Substitutions in a nanobody against a Methanoculleus HicA toxin

A phenylalanine on a β-strand marked the site on this target, a type II toxin-antitoxin system HicA family toxin from an unclassified Methanoculleus. It belonged to a hydrophobic patch that extended onto a helix bearing another phenylalanine and two lysines.

Target sequence: MSRRPANRKARYHQISSTRSISLPRHPVVSGFETIKALKKLGFSFLRQVGSHVQMRKVVEGRRLRVTIPLHDELSTATLNTIVTDVAEFEGMTKEQIYDLLR

Starting nanobody (VHH): QVQLQESGGGLVQAGGSLRLSCAASGRLDDDYEMGWFRQAPGKEREFVAAVVFIFDYTYYADSVKGRFTISRDNAKNTVFLQMNSLKPEDTAVYYCAGTRRFRISESEEYYSYWGKGTQVTVSS

Folding the sequences together gives this model.
């Protein structure tokens, strides 16, 4: 039994645009949860600068440094940048990284 | 729901040492940050030291760096403050404090759990 997506999509037609509403494609996560996920991936604490934590991972001459704001909710842009960089470094998909944040 | 109890306070001569203990009512997992604050008569409570459990990262107020060391036991039930080279201006009630989901901040507003405090008096 397929359901049309319902409900909410149909009402978006009033000519008012729905284009400007960007629904998150990722979980809503804190800096704290992001740091825990990076630690599980083998990143280590490097330093704190103000309200930001820097973590680093080094693998056979490759390294990545990631800066994570200690906010209760990371902005979509910030989280996507972190996830993109980590996914490329690890050879994982962004979805696999987002799954660690859930 | 975490209860904290300090011990180890007392009277000590300047230049001496004391070790404070903070016992938690249960095991503190890696999500915790635990710290020490102090309040001298007529002054606001101020940050002393903290440890972030997930990294074992410690940090200190400038006034105690090099003299005080925060640490914890392997069971994560007890946090310690080793206080060396004590000065009369270290005289205060010392409070253990904790929060789940570390913030790495000296602000007491981020700490949810507080002990009753233990008096430290440093005589000249």
């Amino acid at each position: 039994m397929s359901r049309r997506p319902a409900n909410r999509k149909a009402r978006y037609h009033q000519i008012s645009s729905t284009r400007s509403i960007s629904l998150p494609r990722h979980p809503v996560v804190s800096g704290f949860e992001t740091i825990k996920a990076l630690k599980k991936l083998g990143f280590s604490f490097l330093r704190q600068v103000g309200s930001h934590v820097q973590m680093r991972k080094v693998v056979e001459g490759r390294r990545l440094r990631v800066t994570i704001p200690l906010h209760d909710e990371l902005s979509t842009a910030t989280l996507n940048t972190i996830v993109t960089d980590v996914a490329e470094f690890e050879g994982m998909t962004k979805e696999q990284i987002y799954d660690l944040l859930r | 729901q975490v209860q904290l109890q300090e011990s180890g306070g007392g009277l000590v001569q300047a230049g001496g040492s004391l070790r404070l203990s903070c016992a938690a009512s249960g095991r503190l997992d890696d999500d915790y940050e635990m710290g020490w604050f102090r309040q001298a008569p007529g002054k606001e409570r101020e940050f002393v030291a903290a440890v972030v459990f997930i990294f074992d990262y410690t940090y200190y107020a400038d006034s105690v760096k090099g003299r005080f060391t925060i640490s914890r036991d392997n069971a994560k039930n007890t946090v310690f403050l080793q206080m060396n080279s004590l000065k009369p201006e270290d005289t205060a009630v010392y409070y253990c404090a904790g929060t789940r989901r570390f913030r790495i901040s000296e602000s007491e507003e981020y700490y949810s759990y507080w002990g009753k405090g233990t008096q430290v008096t440093v005589s000249s």

The structures and binding outcomes described here were all computed, and none was measured. Numbering runs sequentially along each chain and follows no antibody scheme.

In the starting model, the binder's CDR2 lay against that strand phenylalanine, F45, while CDR1 met the target helix at F32 and K36, and CDR3 reached from the helix to target loop residues L70 and D72. Each mutant was made from, and compared with, the best design so far, called the reference.

1. F102Q replaced a CDR3 phenylalanine that rested against F32 and I35 of the target helix. It was predicted to be a strongly affinity-reducing change. The mutant could not be placed reliably on the target, probably because a polar amide was a poor substitute for a ring on this hydrophobic surface.

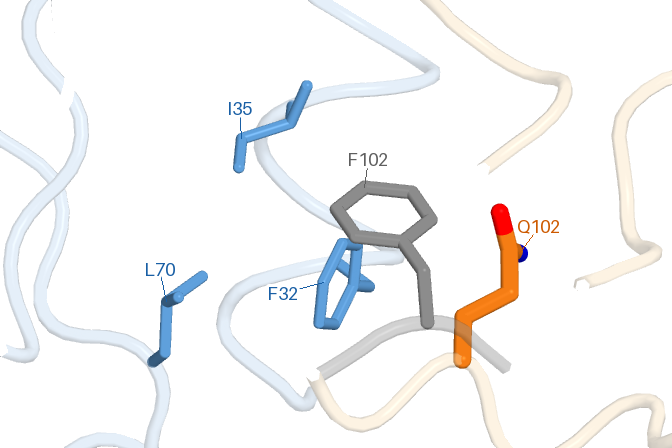
F102Q beside target F32, I35 and L70, with the old side chain gray, the new one orange and target residues blue. In every panel, a dashed line is a polar contact in that particular model; some don't hold up in repeat predictions, and the text doesn't count them.

2. I104W enlarged a CDR3 residue that touched target Q48 and L70. The mutant was predicted to be a better binder and became the reference. Tryptophan kept those contacts and also reached target F45 and V53, suggesting that the broad indole covered strand surface that isoleucine had left bare. Elsewhere, binder D30 gained a salt bridge to target K39, and binder F102 met target K36.

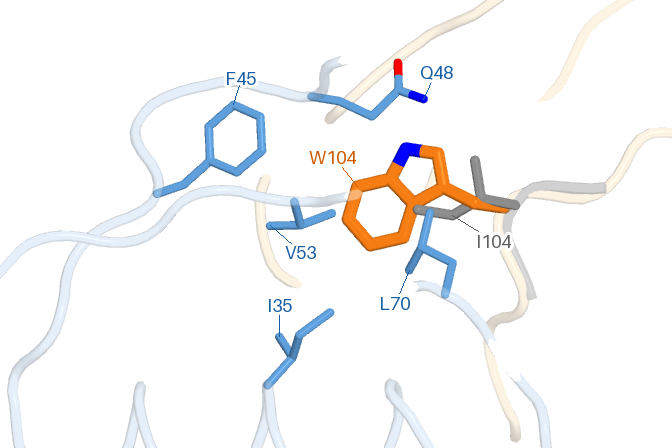
I104W with target I35, F45, Q48, V53 and L70, the old binder laid onto the new pose.

3. Y110R changed a CDR3 tyrosine that had no lasting contact with the target. It produced tighter predicted binding and was carried forward with W104. The arginine formed a salt bridge to target D72, already the partner of binder R103, so the gain plausibly came from extra positive charge beside that carboxylate.

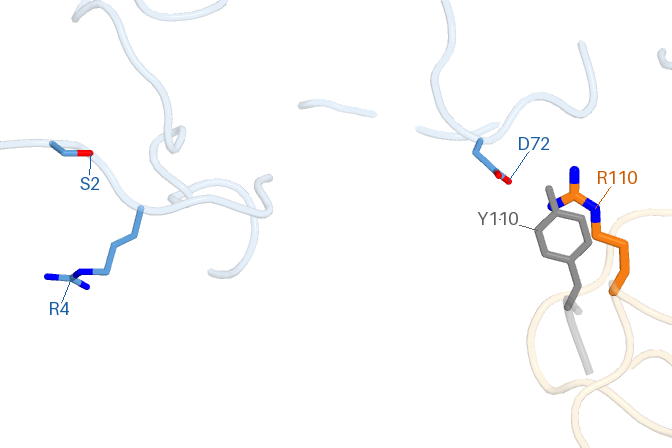
Y110R with target S2, R4 and D72.

4. D30L removed the CDR1 carboxylate paired with target K39, and W104I removed the indole lying across target F45, Q48, V53 and L70. Together they severely impaired modelled binding. L30 only grazed target F32, and I104 retained just F45 and Q48. Other contacts shifted, with binder R103 gaining a backbone hydrogen bond to target Q48 and binder D31 losing its hold on target K36. Lost charge pairing and reduced packing may both have contributed.

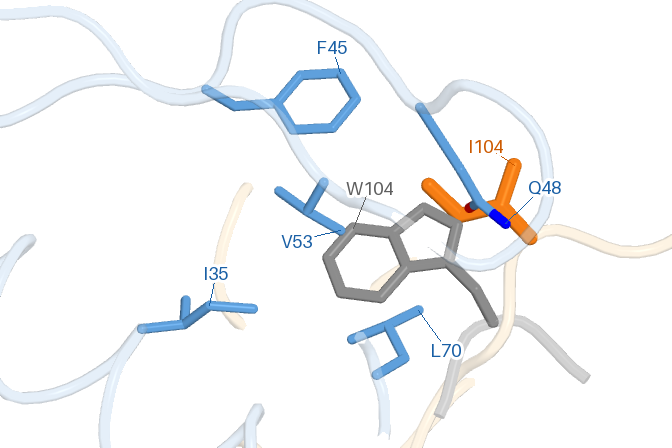
W104I with target I35, F45, Q48, V53 and L70.

5. R100H and F102W altered CDR3, where the arginine had brushed target F32 and the phenylalanine had sat against F32, I35 and K36. With both swapped in, the nanobody ended up a much weaker predicted binder. H100 made no stable contact, W102 kept the same neighbours, and binder D30 lost its bridge to target K39. The larger ring may have disturbed the fit, but these contacts hardly explained so large a drop, and neither substitution was tested alone.

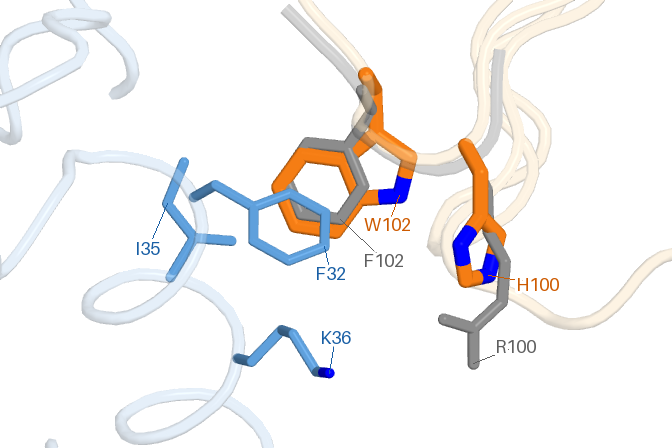
F102W and R100H with target F32, I35 and K36.

6. D31Y replaced the CDR1 aspartate that lay against target F32 and K36 and formed a salt bridge with the lysine. The change was computed to reduce affinity sharply. No dependable complex emerged. Tyrosine removed the charge and added bulk, and either could have upset the fit against the helix.

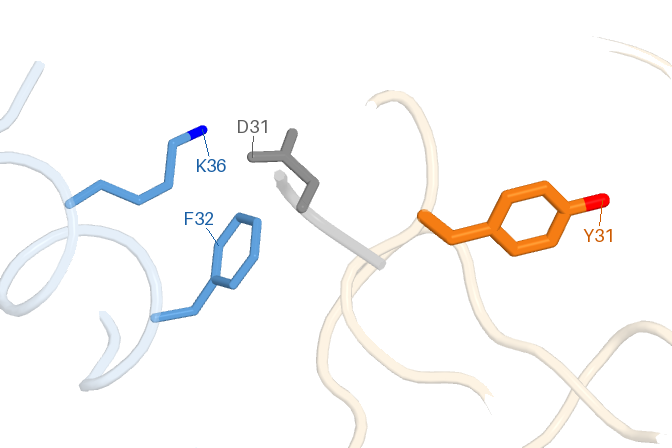
D31Y laid onto the earlier design's pose, with target F32 and K36.

7. F55V shrank the CDR2 residue nestled among target I35, K39, F45 and M55. Alongside it, R101M replaced a CDR3 arginine that touched target F32, hydrogen-bonded to S30 and paired with E33. The mutant was predicted to be a far worse binder than the reference. Its placement was uncertain, and the cost of losing the ring could not be separated from that of losing the guanidinium group.

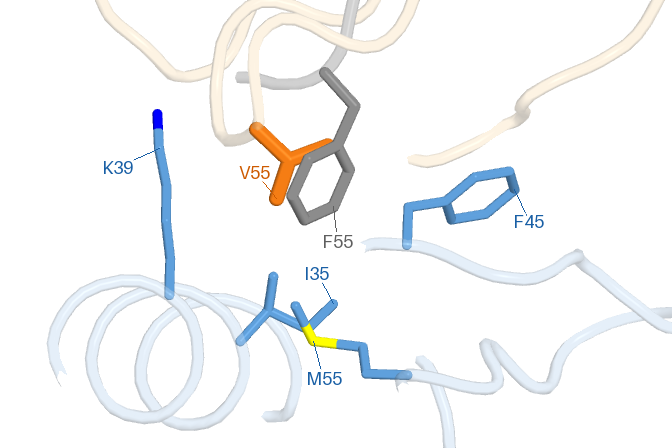
F55V with target I35, K39, F45 and M55.

8. D31S and R103M neutralized the binder's salt-bridge partners for target K36 and D72, respectively. The pair produced much looser predicted binding. There was no convincing bound arrangement, perhaps because charge pairing had been removed at the helix and the loop at once.

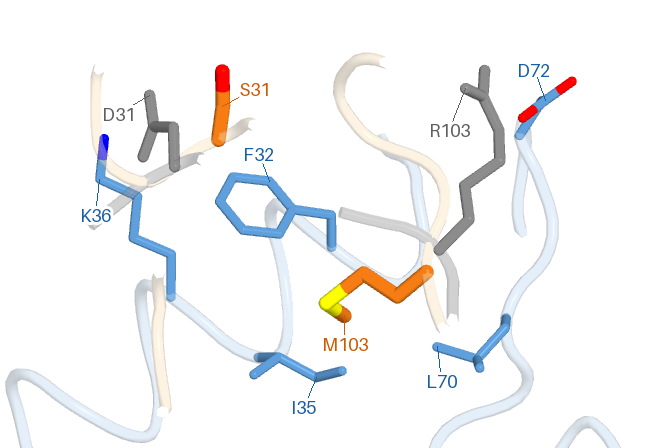
R103M and D31S with target F32, I35, K36, L70 and D72.

9. D31E lengthened the acidic side chain beside target F32 and K36 by one methylene. It greatly impaired predicted binding. The complex was again ill defined. Since the charge was preserved, this position probably depended on aspartate's short reach, either to meet the lysine or to shape CDR1.

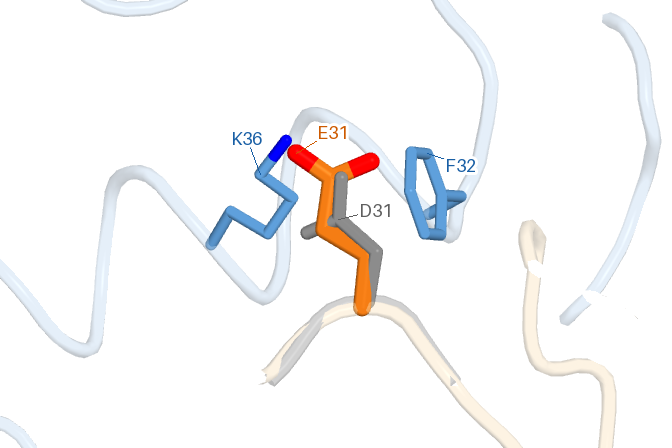
D31E laid onto the earlier design's pose, with target F32 and K36.

10. R103Y exchanged a CDR3 arginine paired with target D72 for a neutral aromatic residue. The nanobody ended up a weaker binder in the prediction. Tyrosine only skimmed target L70 and D72, apparently offering too little packing to make up for the salt bridge.

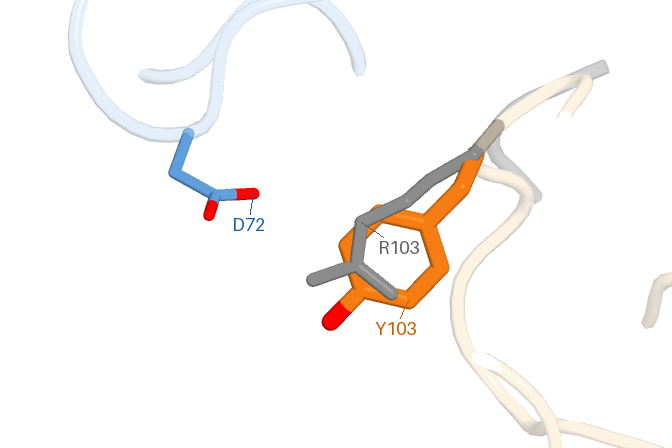
R103Y with target D72.

11. R101K and R103Y changed two CDR3 arginines, the first engaging target S30, F32 and E33, and the second D72. The combination was modelled as affinity-reducing. K101 kept only the F32 contact, Y103 hydrogen-bonded to D72, and binder D30 lost its bridge to target K39. Lysine seemed unable to reproduce arginine's polar contacts, although its own cost was unclear because R103Y had already been unfavorable alone.

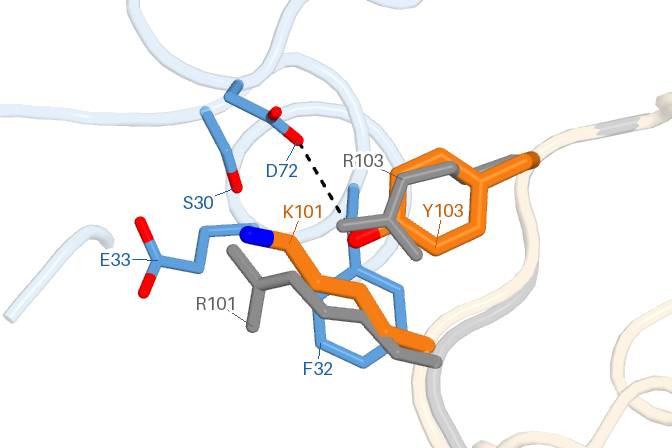
R101K and R103Y with target S30, F32, E33 and D72.

12. F55L put an aliphatic side chain where the CDR2 ring had met target I35, K39, F45 and M55. The mutant was expected to be a far worse binder than the reference. It found no well-defined position on the target, suggesting that hydrophobicity alone was insufficient and that the ring's size or flat shape mattered.

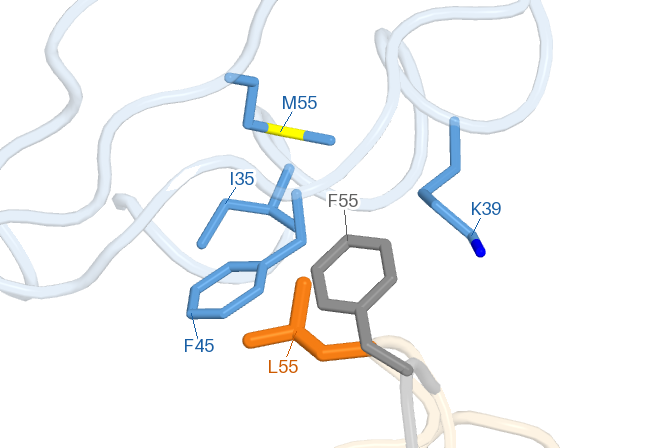
F55L with target I35, K39, F45 and M55.

13. F55I and W104I replaced two binder aromatics that shared target F45 as a neighbour. They produced far looser computed binding. No trustworthy contacts could be read from the model, but trimming both residues presumably left much of the hydrophobic patch uncovered.

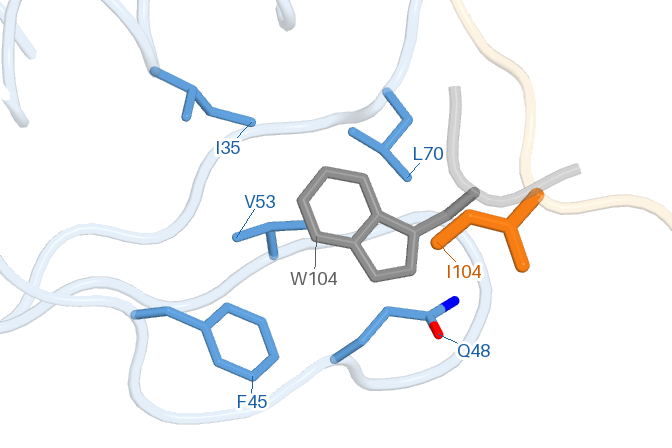
W104I with target I35, F45, Q48, V53 and L70.

14. Y57E introduced an acid in place of the CDR2 tyrosine that leaned on target F45. It severely impaired predicted binding. The binding mode was unresolved, and a likely reason was that a carboxylate, which is costly to strip of water, made a poor partner for the target's ring.

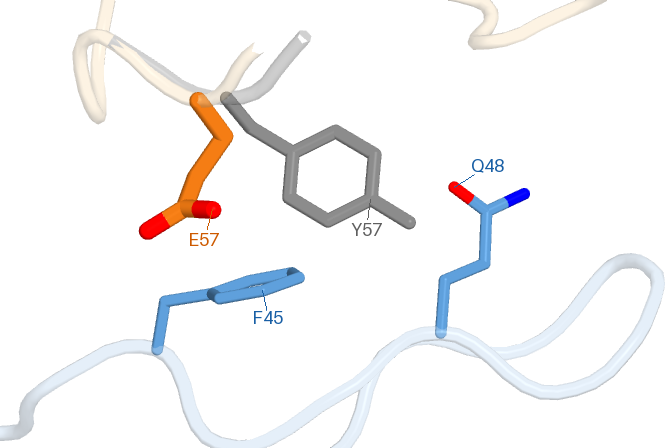
Y57E with target F45 and Q48.

15. Y57H put a smaller ring at the same contact with target F45, while S112D changed a CDR3 serine with no persistent target contact. The nanobody ended up a stronger predicted binder, and both substitutions entered the reference. H57 still lay against F45, and D112 remained without a steady partner on the target. The contacts did not explain the gain or show which substitution supplied it.

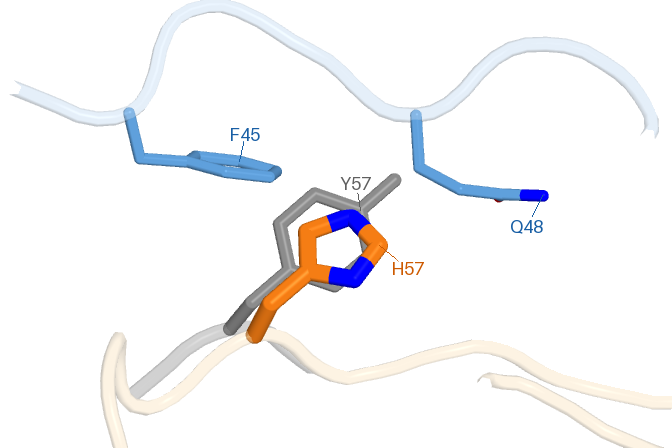
Y57H with target F45 and Q48.

16. F55I, now on its own, replaced the ring seated among target I35, K39, F45 and M55. It was predicted to be a strongly affinity-reducing change. The mutant had no reliable placement even with binder W104 present, so a β-branched side chain apparently could not fill the phenyl ring's space.

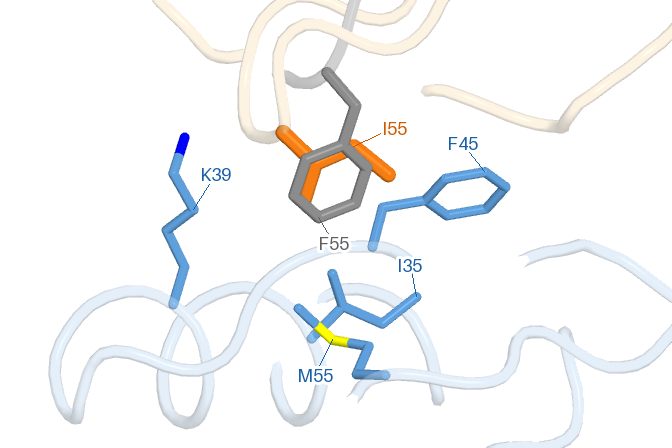
F55I with target I35, K39, F45 and M55.

17. H57W enlarged the CDR2 ring touching target F45. The mutant was modelled as a far worse binder than the reference. No clear interface resulted. Histidine and tyrosine had both been accommodated here, so the fused indole may have been too wide.

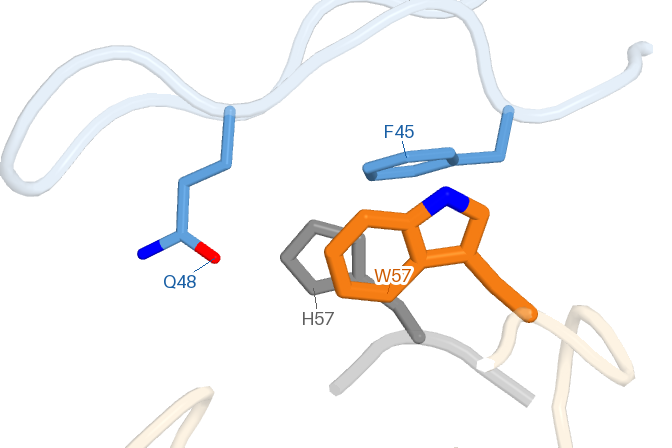
H57W with target F45 and Q48.

18. F55L was repeated with H57 and D112 in the binder, again replacing the ring that contacted target I35, K39, F45 and M55. It produced much looser predicted binding. The complex was as uncertain as before, suggesting that the need for phenylalanine had survived the nearby change in CDR2.

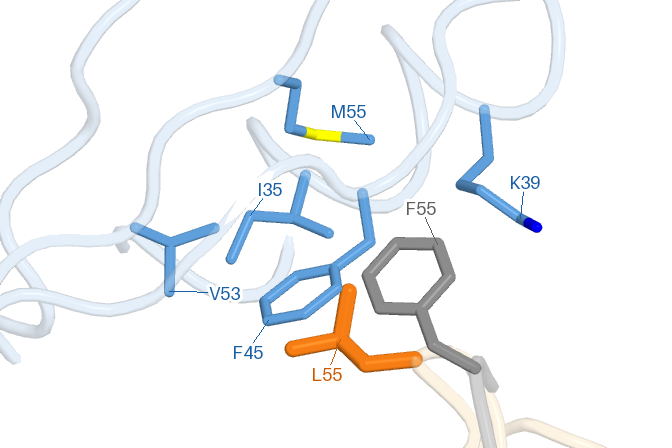
F55L with target I35, K39, F45, V53 and M55.

19. F55Y added a hydroxyl to that same ring among target I35, K39, F45 and M55. It greatly impaired computed binding. The model gave no credible bound position. The hydroxyl may have clashed or been buried without a hydrogen-bonding partner, which, taken with the aliphatic mutants, pointed to a snug, nonpolar site.

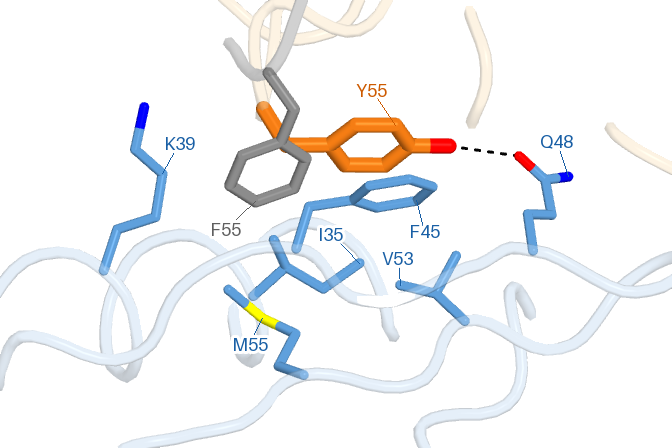
F55Y with target I35, K39, F45, Q48, V53 and M55.

The best design overall was mutant 15, carrying I104W, Y110R, Y57H and S112D. It was predicted to bind far better than the starting nanobody, and its interface was modelled with confidence.

Final sequence: QVQLQESGGGLVQAGGSLRLSCAASGRLDDDYEMGWFRQAPGKEREFVAAVVFIFDHTYYADSVKGRFTISRDNAKNTVFLQMNSLKPEDTAVYYCAGTRRFRWSESEERYDYWGKGTQVTVSS

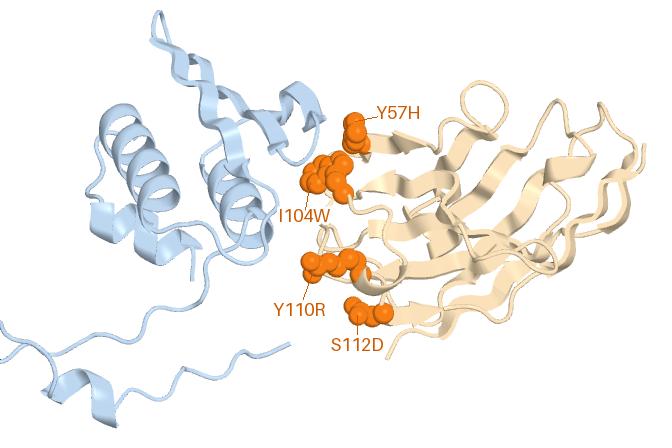
The whole final complex, with the target pale blue, the binder pale orange and side chains that differ from the start as orange spheres.

The predictions favored a binder that covered the target's hydrophobic patch with rings of particular sizes. Binder position 55 needed phenylalanine against target I35, K39, F45 and M55, and position 102 did best with phenylalanine against the helix at F32 and I35. Position 104 benefited from tryptophan spanning target F45, Q48, V53 and L70. Position 57 accepted tyrosine or histidine beside target F45, the latter tested only together with D112.

Around that core, the predictions favored complementary charges: binder D30 and D31 facing target K39 and K36, binder R101 facing target E33, and binder R103 and R110 facing target D72. Single substitutions supported this at positions 31, 103 and 110, whereas 30 and 101 were changed only in pairs. In the binder, the models argued against leucine, isoleucine or tyrosine at 55, glutamate or tryptophan at 57, glutamine at 102, tyrosine at 103, and replacing D31, even with glutamate.